Interviewer: The binder covers a patch of strands and neighbouring loops on the ATP synthase epsilon chain from an unclassified Boseongicola. The target sequence is: MPGTMQFDLVSPERSLASGQASSVLIPGADGDMVAMPDHAPVVTGLRPGIVAAEIDGGMLEFVVTGGFAQITTEGATVLADEALPKAEITSGFLDERIAAAKEGQEASTGATADETAKRVADLETLKGML

The starting design, an 80-residue minibinder, is: SEALKEFIRETIKILRHFRRLFERIEERIENGGPTDEDVEILEIVLKAFEKYLKLAKPLLRQILREEEDEEDEEDEEEER

What is that surface like?

Designer: Target residues Val10, Pro12, Val43, Phe68 and Leu79 are nonpolar, with polar Glu13, Arg14, Gln70 and Asp81 nearby. Two binder helices lie across them. All structures and binding effects here are computed predictions, with no experimental measurements. Each trial alters the template, the best binder so far.

Interviewer: The first trial makes p.Arg28Asn and p.Leu55Met. Binder Arg28 touches target Glu13 and hydrogen-bonds to Pro12's backbone, while Leu55 touches target Pro41 and Thr72. Is this bad news for binding?

Designer: No, predicted binding rises, and this becomes the template. Asn28 keeps the hydrogen bond, and Met55 adds target Val42, Val43 and Gln70. Flexible methionine may fit better, though either change could be responsible.

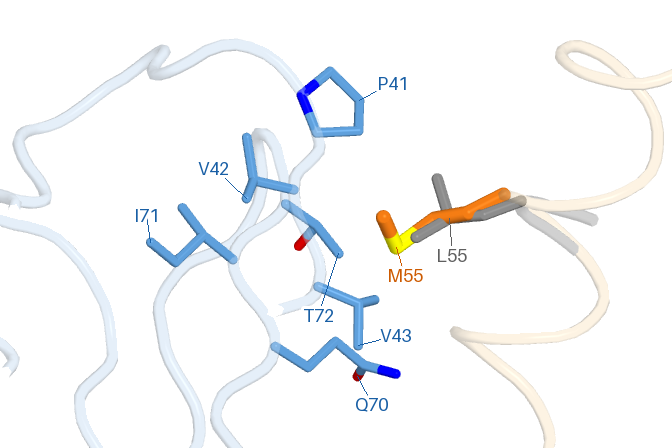
The change p.Leu55Met near target Pro41, Val43 and Thr72, with the old side chain gray, the new one orange and target residues blue. Here and below, any dashes link polar atoms that lie close in one sampled model; the text goes by what most predictions agree on, which may be fewer bonds.

Interviewer: Next come p.Glu37Ala, p.Ile44Val and p.Ala48Arg. Glu37 hydrogen-bonds to target Ser15's backbone and Ile44 touches Val10. Ala48 rests on target Leu79, its backbone bonding to Gln70. Tighter or looser?

Designer: Far looser, by prediction, with no reliable placement on the target. Arginine may be too large for alanine's space.

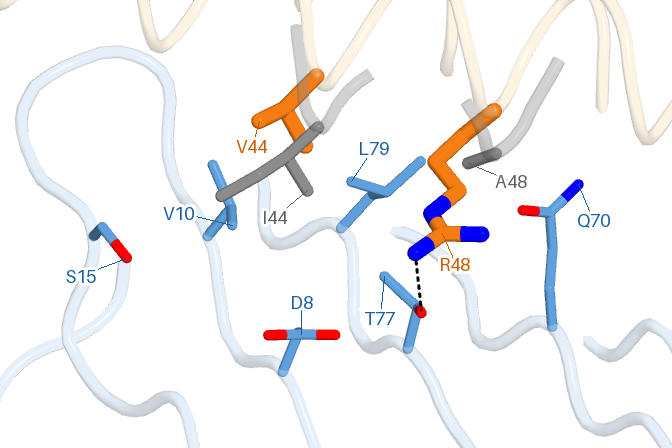
The changes p.Ala48Arg and p.Ile44Val near target Val10, Gln70 and Leu79.

Interviewer: Now p.His17Phe, p.Glu37Tyr and p.Ile44Val. His17 touches target Phe68, Glu37 bonds to Ser15, and Ile44 meets Val10. True or false: these cost binding.

Designer: False; predicted binding is retained, and the template stays. Phe17 adds target Gly67, Leu79 and Asp81, and Tyr37 bonds to the backbone of Ser11, Arg14 and Ser15. Val44 only grazes the target and other contacts vanish, so gains and losses may cancel.

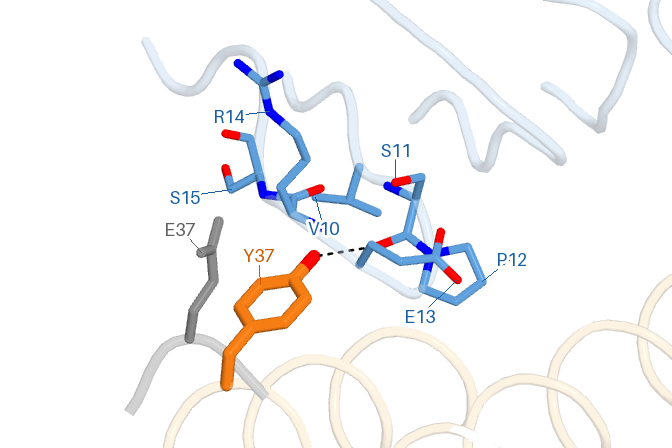
The change p.Glu37Tyr near target Ser11, Arg14 and Ser15.

Interviewer: Take p.Lys51Tyr and p.Met55Tyr. Lys51 forms a salt bridge with target Glu74, and Met55 spans Pro41 to Val43, Gln70 and Thr72. Does affinity drop?

Designer: No, predicted affinity seems steady, so the template stands. Tyr51 trades the bridge for contact with target Thr72, and Tyr55 keeps Pro41 to Val43. The rings seem to offer no net advantage.

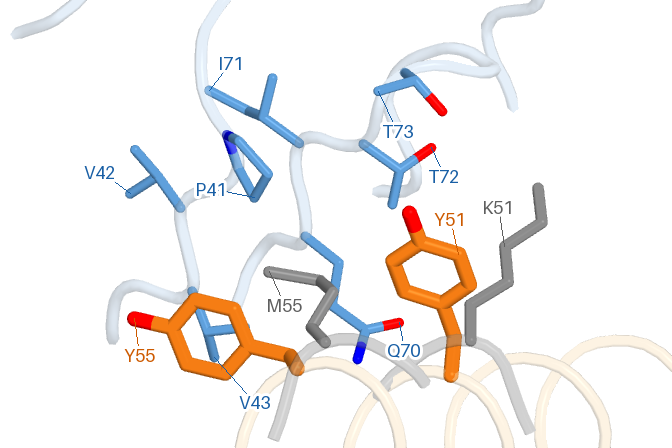
The changes p.Met55Tyr and p.Lys51Tyr near target Pro41, Val43 and Thr72.

Interviewer: What about p.Phe18Met, p.Leu21Asp and p.Glu37Asp? Phe18 and Leu21 share target Phe68 and Leu79, Leu21 also meets Pro12, and Glu37 bonds to Ser15. Is binding better?

Designer: It's predicted to be much worse, without a dependable pose. Burying aspartate's charge against nonpolar residues is a plausible cause.

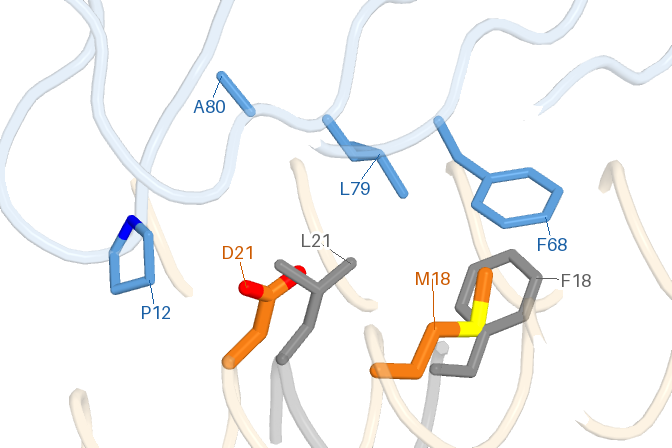
The changes p.Leu21Asp and p.Phe18Met near target Pro12, Phe68 and Leu79.

Interviewer: Then p.Phe18Met, p.Ile41Trp and p.Ala48Met. Phe18 touches target Phe68 and Leu79, Ile41 meets Val10 and Pro12 to Arg14, and Ala48 meets Gln70 and Leu79. Bad news?

Designer: Yes, predicted binding suffers badly, and the binder's position becomes uncertain. Tryptophan and methionine may crowd binder positions 41 and 48, and position 18 loses its ring.

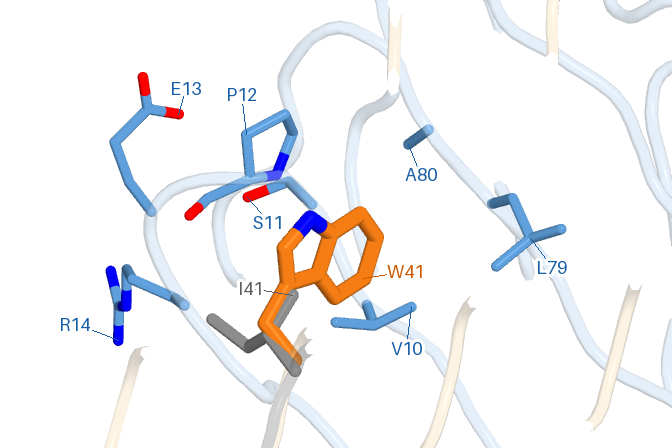
The change p.Ile41Trp, laid onto the earlier design's pose, near target Val10, Pro12 and Arg14.

Interviewer: Consider p.Ile44Phe, p.Tyr52Phe and p.Met55Arg. Ile44 touches target Val10, Tyr52 touches Val43, and Met55 covers the patch around Pro41. Tighter or looser?

Designer: Much looser in the model, which finds no convincing arrangement. Phe44 may be too bulky, or Arg55's charge may suit that mostly nonpolar patch poorly.

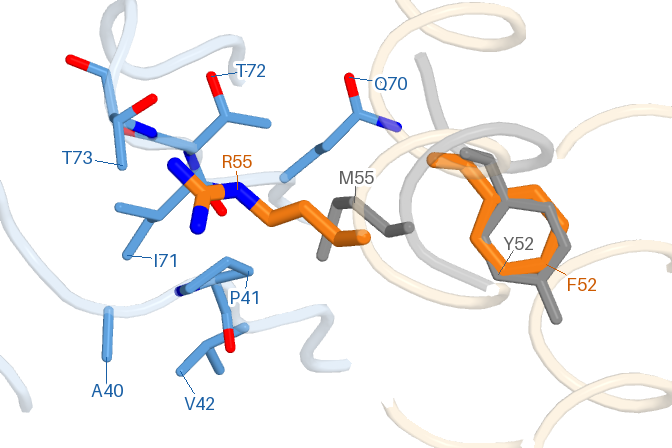
The changes p.Met55Arg and p.Tyr52Phe, laid onto the earlier design's pose, near target Pro41, Val42 and Gln70.

Interviewer: Next are p.His17Arg, p.Leu21Phe and p.Glu40Lys. His17 touches target Phe68, Leu21 meets Pro12, Phe68 and Leu79, and Glu40 hydrogen-bonds to Ser15. True or false: binding is lost.

Designer: False; it gains predicted binding and becomes the template. Arg17 keeps target Phe68, and Lys40 touches Ser15. Phe21 covers target Val10, Ser11, Pro12 and Leu79, so its broad ring may fill that area better, though it isn't tested alone.

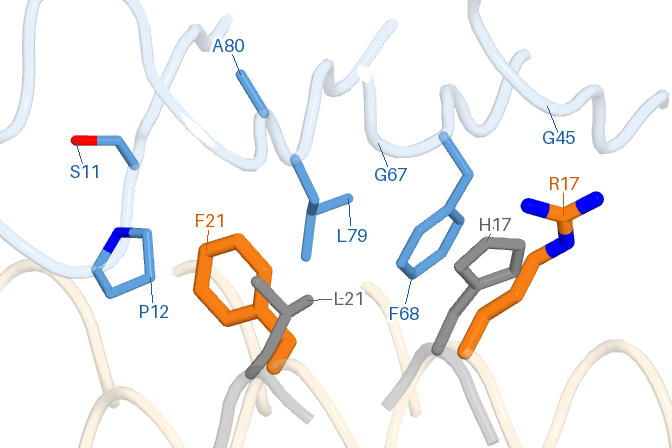
The changes p.Leu21Phe and p.His17Arg near target Pro12, Phe68 and Leu79.

Interviewer: Now p.Phe18Lys, p.Phe21Leu and p.Lys51Gln. Phe18 touches target Phe68, Phe21 covers Val10 to Pro12 and Leu79, and Lys51 touches Thr72. Does affinity fall?

Designer: Yes, predicted affinity falls sharply. Lys18 hydrogen-bonds to target Gln70 and Gln51 to Glu74, but Leu21 loses Val10 and Ser11. Giving up both rings probably outweighs the new bonds.

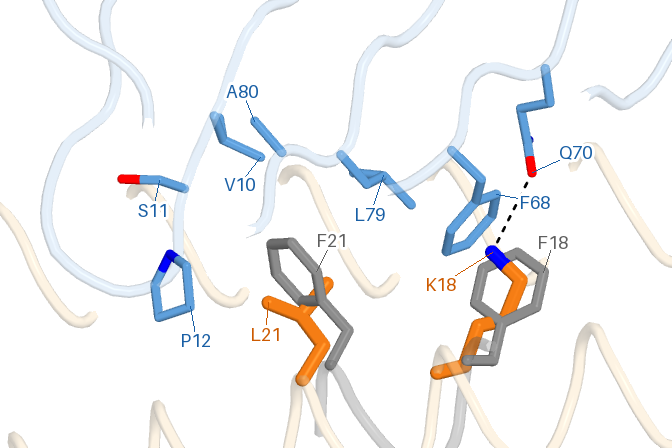
The changes p.Phe21Leu and p.Phe18Lys near target Val10, Phe68 and Gln70.

Interviewer: Suppose p.Phe18Tyr, p.Phe21Tyr and p.Met55Phe. The two phenylalanines have those same contacts, and Met55 now touches target Pro41. Better or not?

Designer: Not better; predicted binding is worse. Tyr18 adds target Leu79, Tyr21 hydrogen-bonds to the Val10 and Ala80 backbones, and Phe55 moves to Val43. Binder Arg24 and Ile25 lose contacts, but that doesn't clearly explain the result.

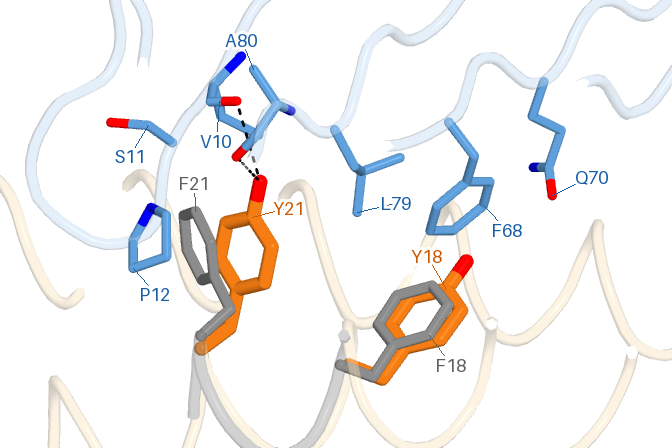
The changes p.Phe21Tyr and p.Phe18Tyr near target Val10, Phe68 and Ala80, with the old binder laid onto the new pose.

Interviewer: Next, p.Arg17Ala, p.Ala48Leu and p.Tyr52Met. Arg17 touches target Phe68, Ala48's backbone bonds to Gln70, and Tyr52 skims Val43 and Gln70. Is that bad news?

Designer: Yes, predicted binding suffers greatly. Ala17 still meets target Phe68, and Met52 meets Val43. Leu48 presses on Gln70, Thr77 and Leu79 without the backbone bond, perhaps holding the helix away.

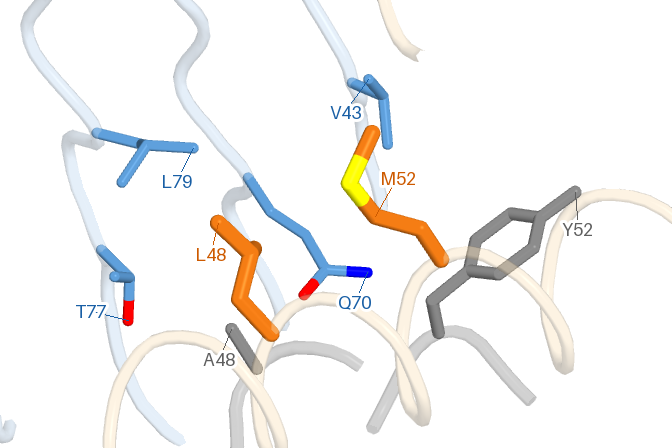
The changes p.Ala48Leu and p.Tyr52Met near target Val43, Gln70 and Leu79.

Interviewer: Then p.Asp38Ser, p.Val39Ile and p.Ile41Val. Asp38 and Val39 have no lasting target contact, while Ile41 touches target Pro12 to Arg14. Tighter or looser?

Designer: Tighter, by prediction, and it becomes the template. Val41 touches only target Arg14, while Ser38 and Ile39 still make no stable contact. The contacts don't explain the gain.

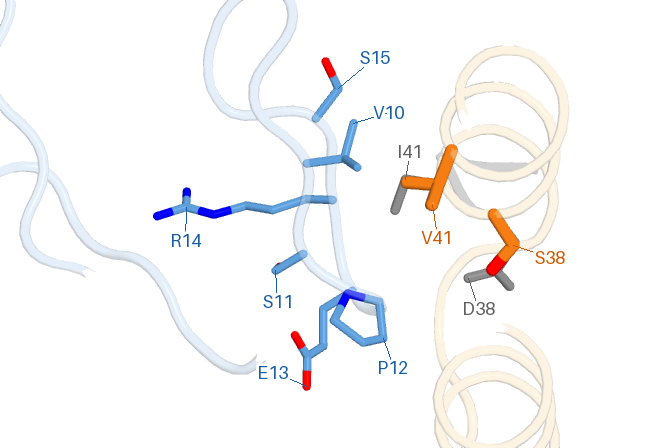
The changes p.Ile41Val and p.Asp38Ser near target Pro12, Glu13 and Arg14.

Interviewer: Take p.Phe21Leu, p.Ile44Leu and p.Val45Met. Phe21 covers target Val10 to Pro12 and Leu79, Ile44 touches Asp8 and Val10, and Val45 touches Leu79. True or false: these cost binding.

Designer: True, predicted binding weakens. Leu21 touches only target Pro12 and Phe68, and Leu44 loses Asp8. Met45 reaches the area the ring covered, apparently without making up for it.

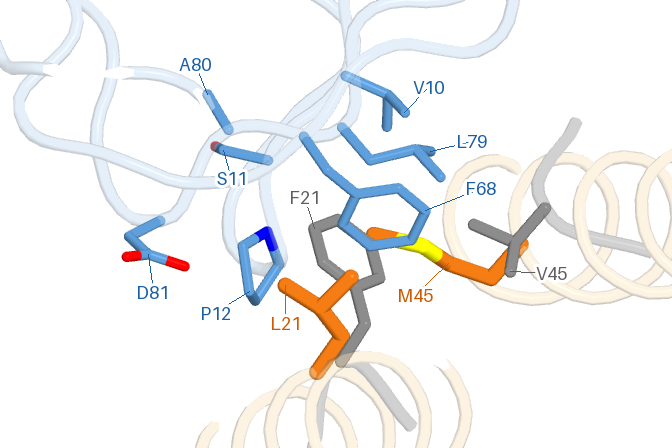
The changes p.Phe21Leu and p.Val45Met near target Val10, Pro12 and Leu79.

Interviewer: Now p.Phe21Leu comes with p.Arg24Val and p.Asn28Lys. Phe21 sits as before, Arg24 touches target Pro12 and bonds to Asp81's backbone, and Asn28 touches Glu13. Is affinity reduced?

Designer: Yes, computed affinity decreases. Lys28 gains a salt bridge with target Glu13, but Val24 loses Asp81, and Leu21 again misses Val10 and Ser11. That recurring gap suggests the ring matters.

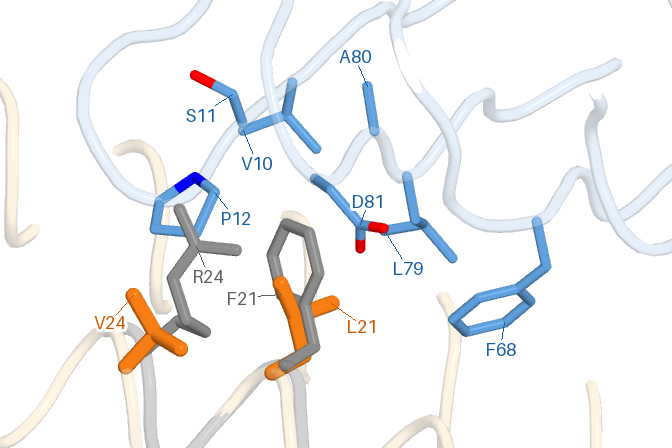
The changes p.Phe21Leu and p.Arg24Val near target Val10, Pro12 and Asp81.

Interviewer: What about p.Phe18Tyr, p.Arg24Met and p.Lys51Gln? Phe18 touches target Phe68, Arg24 meets Pro12 and Asp81, and Lys51 touches Thr72. Is binding better?

Designer: Better, yes, in the prediction, making this the template. Tyr18 keeps target Phe68 and hydrogen-bonds to Gln70, Met24 rests on Pro12 and Asp81, and Gln51 bonds to Glu74. Binder Arg20 also bridges to target Asp81. Adding polar bonds while keeping both rings may help, though Tyr18 and Gln51 each appeared in poorer variants too.

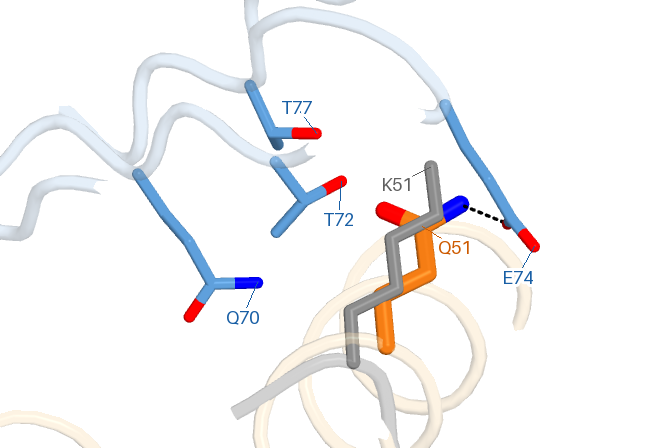
The change p.Lys51Gln near target Thr72 and Glu74.

Interviewer: Next, p.Met24Arg and p.Leu60Phe. Met24 touches target Pro12 and Asp81, and Leu60 has no regular target contact. Bad news?

Designer: No, the prediction is neutral, and the template stays. Arg24 keeps target Pro12 and regains its bond to Asp81's backbone, while Phe60 stays clear. Either long side chain seems to serve, so Met24 probably doesn't account for the previous gain.

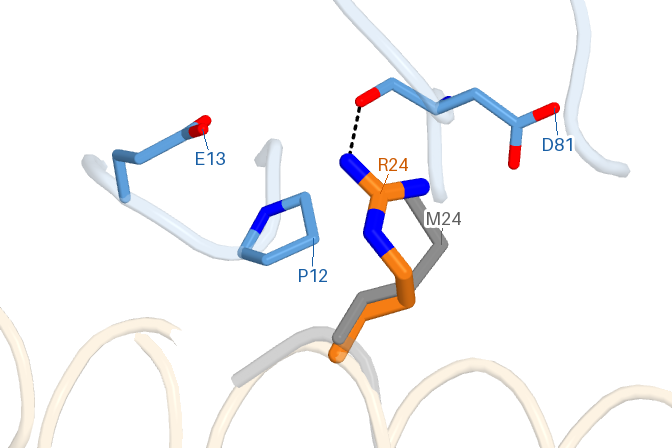
The change p.Met24Arg near target Pro12, Glu13 and Asp81.

Interviewer: Consider p.Ile25Leu, p.Val45Ile and p.Ala48Ile. Ile25 touches target Pro12, Val45 touches Leu79, and Ala48 meets Thr77 while bonding to Gln70. Tighter or looser?

Designer: Far looser, as modelled. Leu25 keeps target Pro12, but Ile45 scarcely reaches Leu79. Ile48 retains the backbone bond and lies against Gln70, Thr77 and Leu79. Every enlargement of binder position 48 accompanies a large predicted loss, suggesting crowding, though none comes alone.

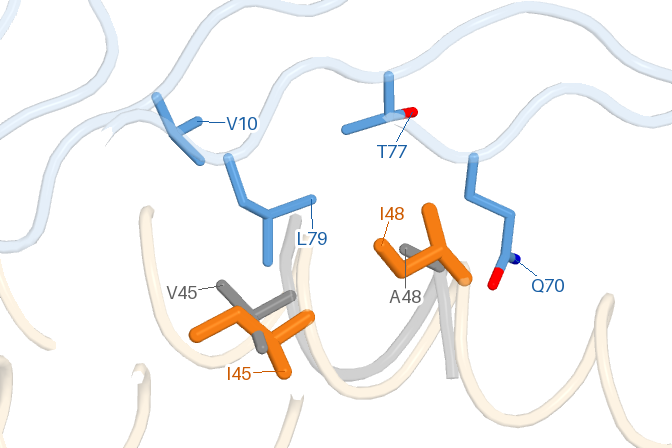
The changes p.Ala48Ile and p.Val45Ile near target Gln70, Thr77 and Leu79.

Interviewer: Which design is best overall?

Designer: The template from the fifteenth trial, predicted to bind far better than the start, with a confidently modelled interface. It carries p.His17Arg, p.Phe18Tyr, p.Leu21Phe, p.Arg24Met, p.Arg28Asn, p.Asp38Ser, p.Val39Ile, p.Glu40Lys, p.Ile41Val, p.Lys51Gln and p.Leu55Met. Its sequence is: SEALKEFIRETIKILRRYRRFFEMIEENIENGGPTDESIKVLEIVLKAFEQYLKMAKPLLRQILREEEDEEDEEDEEEER

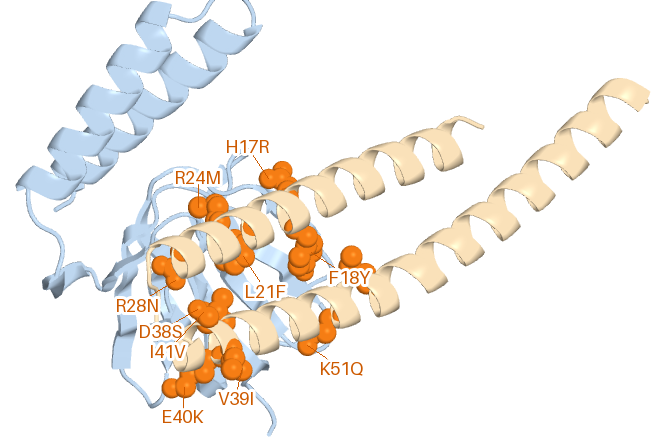
The whole final complex, with the target pale blue, the binder pale orange and side chains that differ from the start as orange spheres.

Interviewer: So what does this target want from a binder?

Designer: On the first helix, the predictions favor phenylalanine at 21 over target Val10 to Pro12 and Leu79, an aromatic ring at 18 against target Phe68, and a long side chain at 24 reaching target Pro12 and Asp81. On the second, they favor modest nonpolar residues at 41, 44 and 45, and alanine at 48 beside target Gln70. Glutamine at 51 and methionine at 55 suit the edge near target Glu74 and Pro41.

They argue against bulk at binder positions 41 and 48, charge at 18, 21 or 55, and trading away either ring for extra polar contacts. Since the changes come in groups, each preference remains an inference.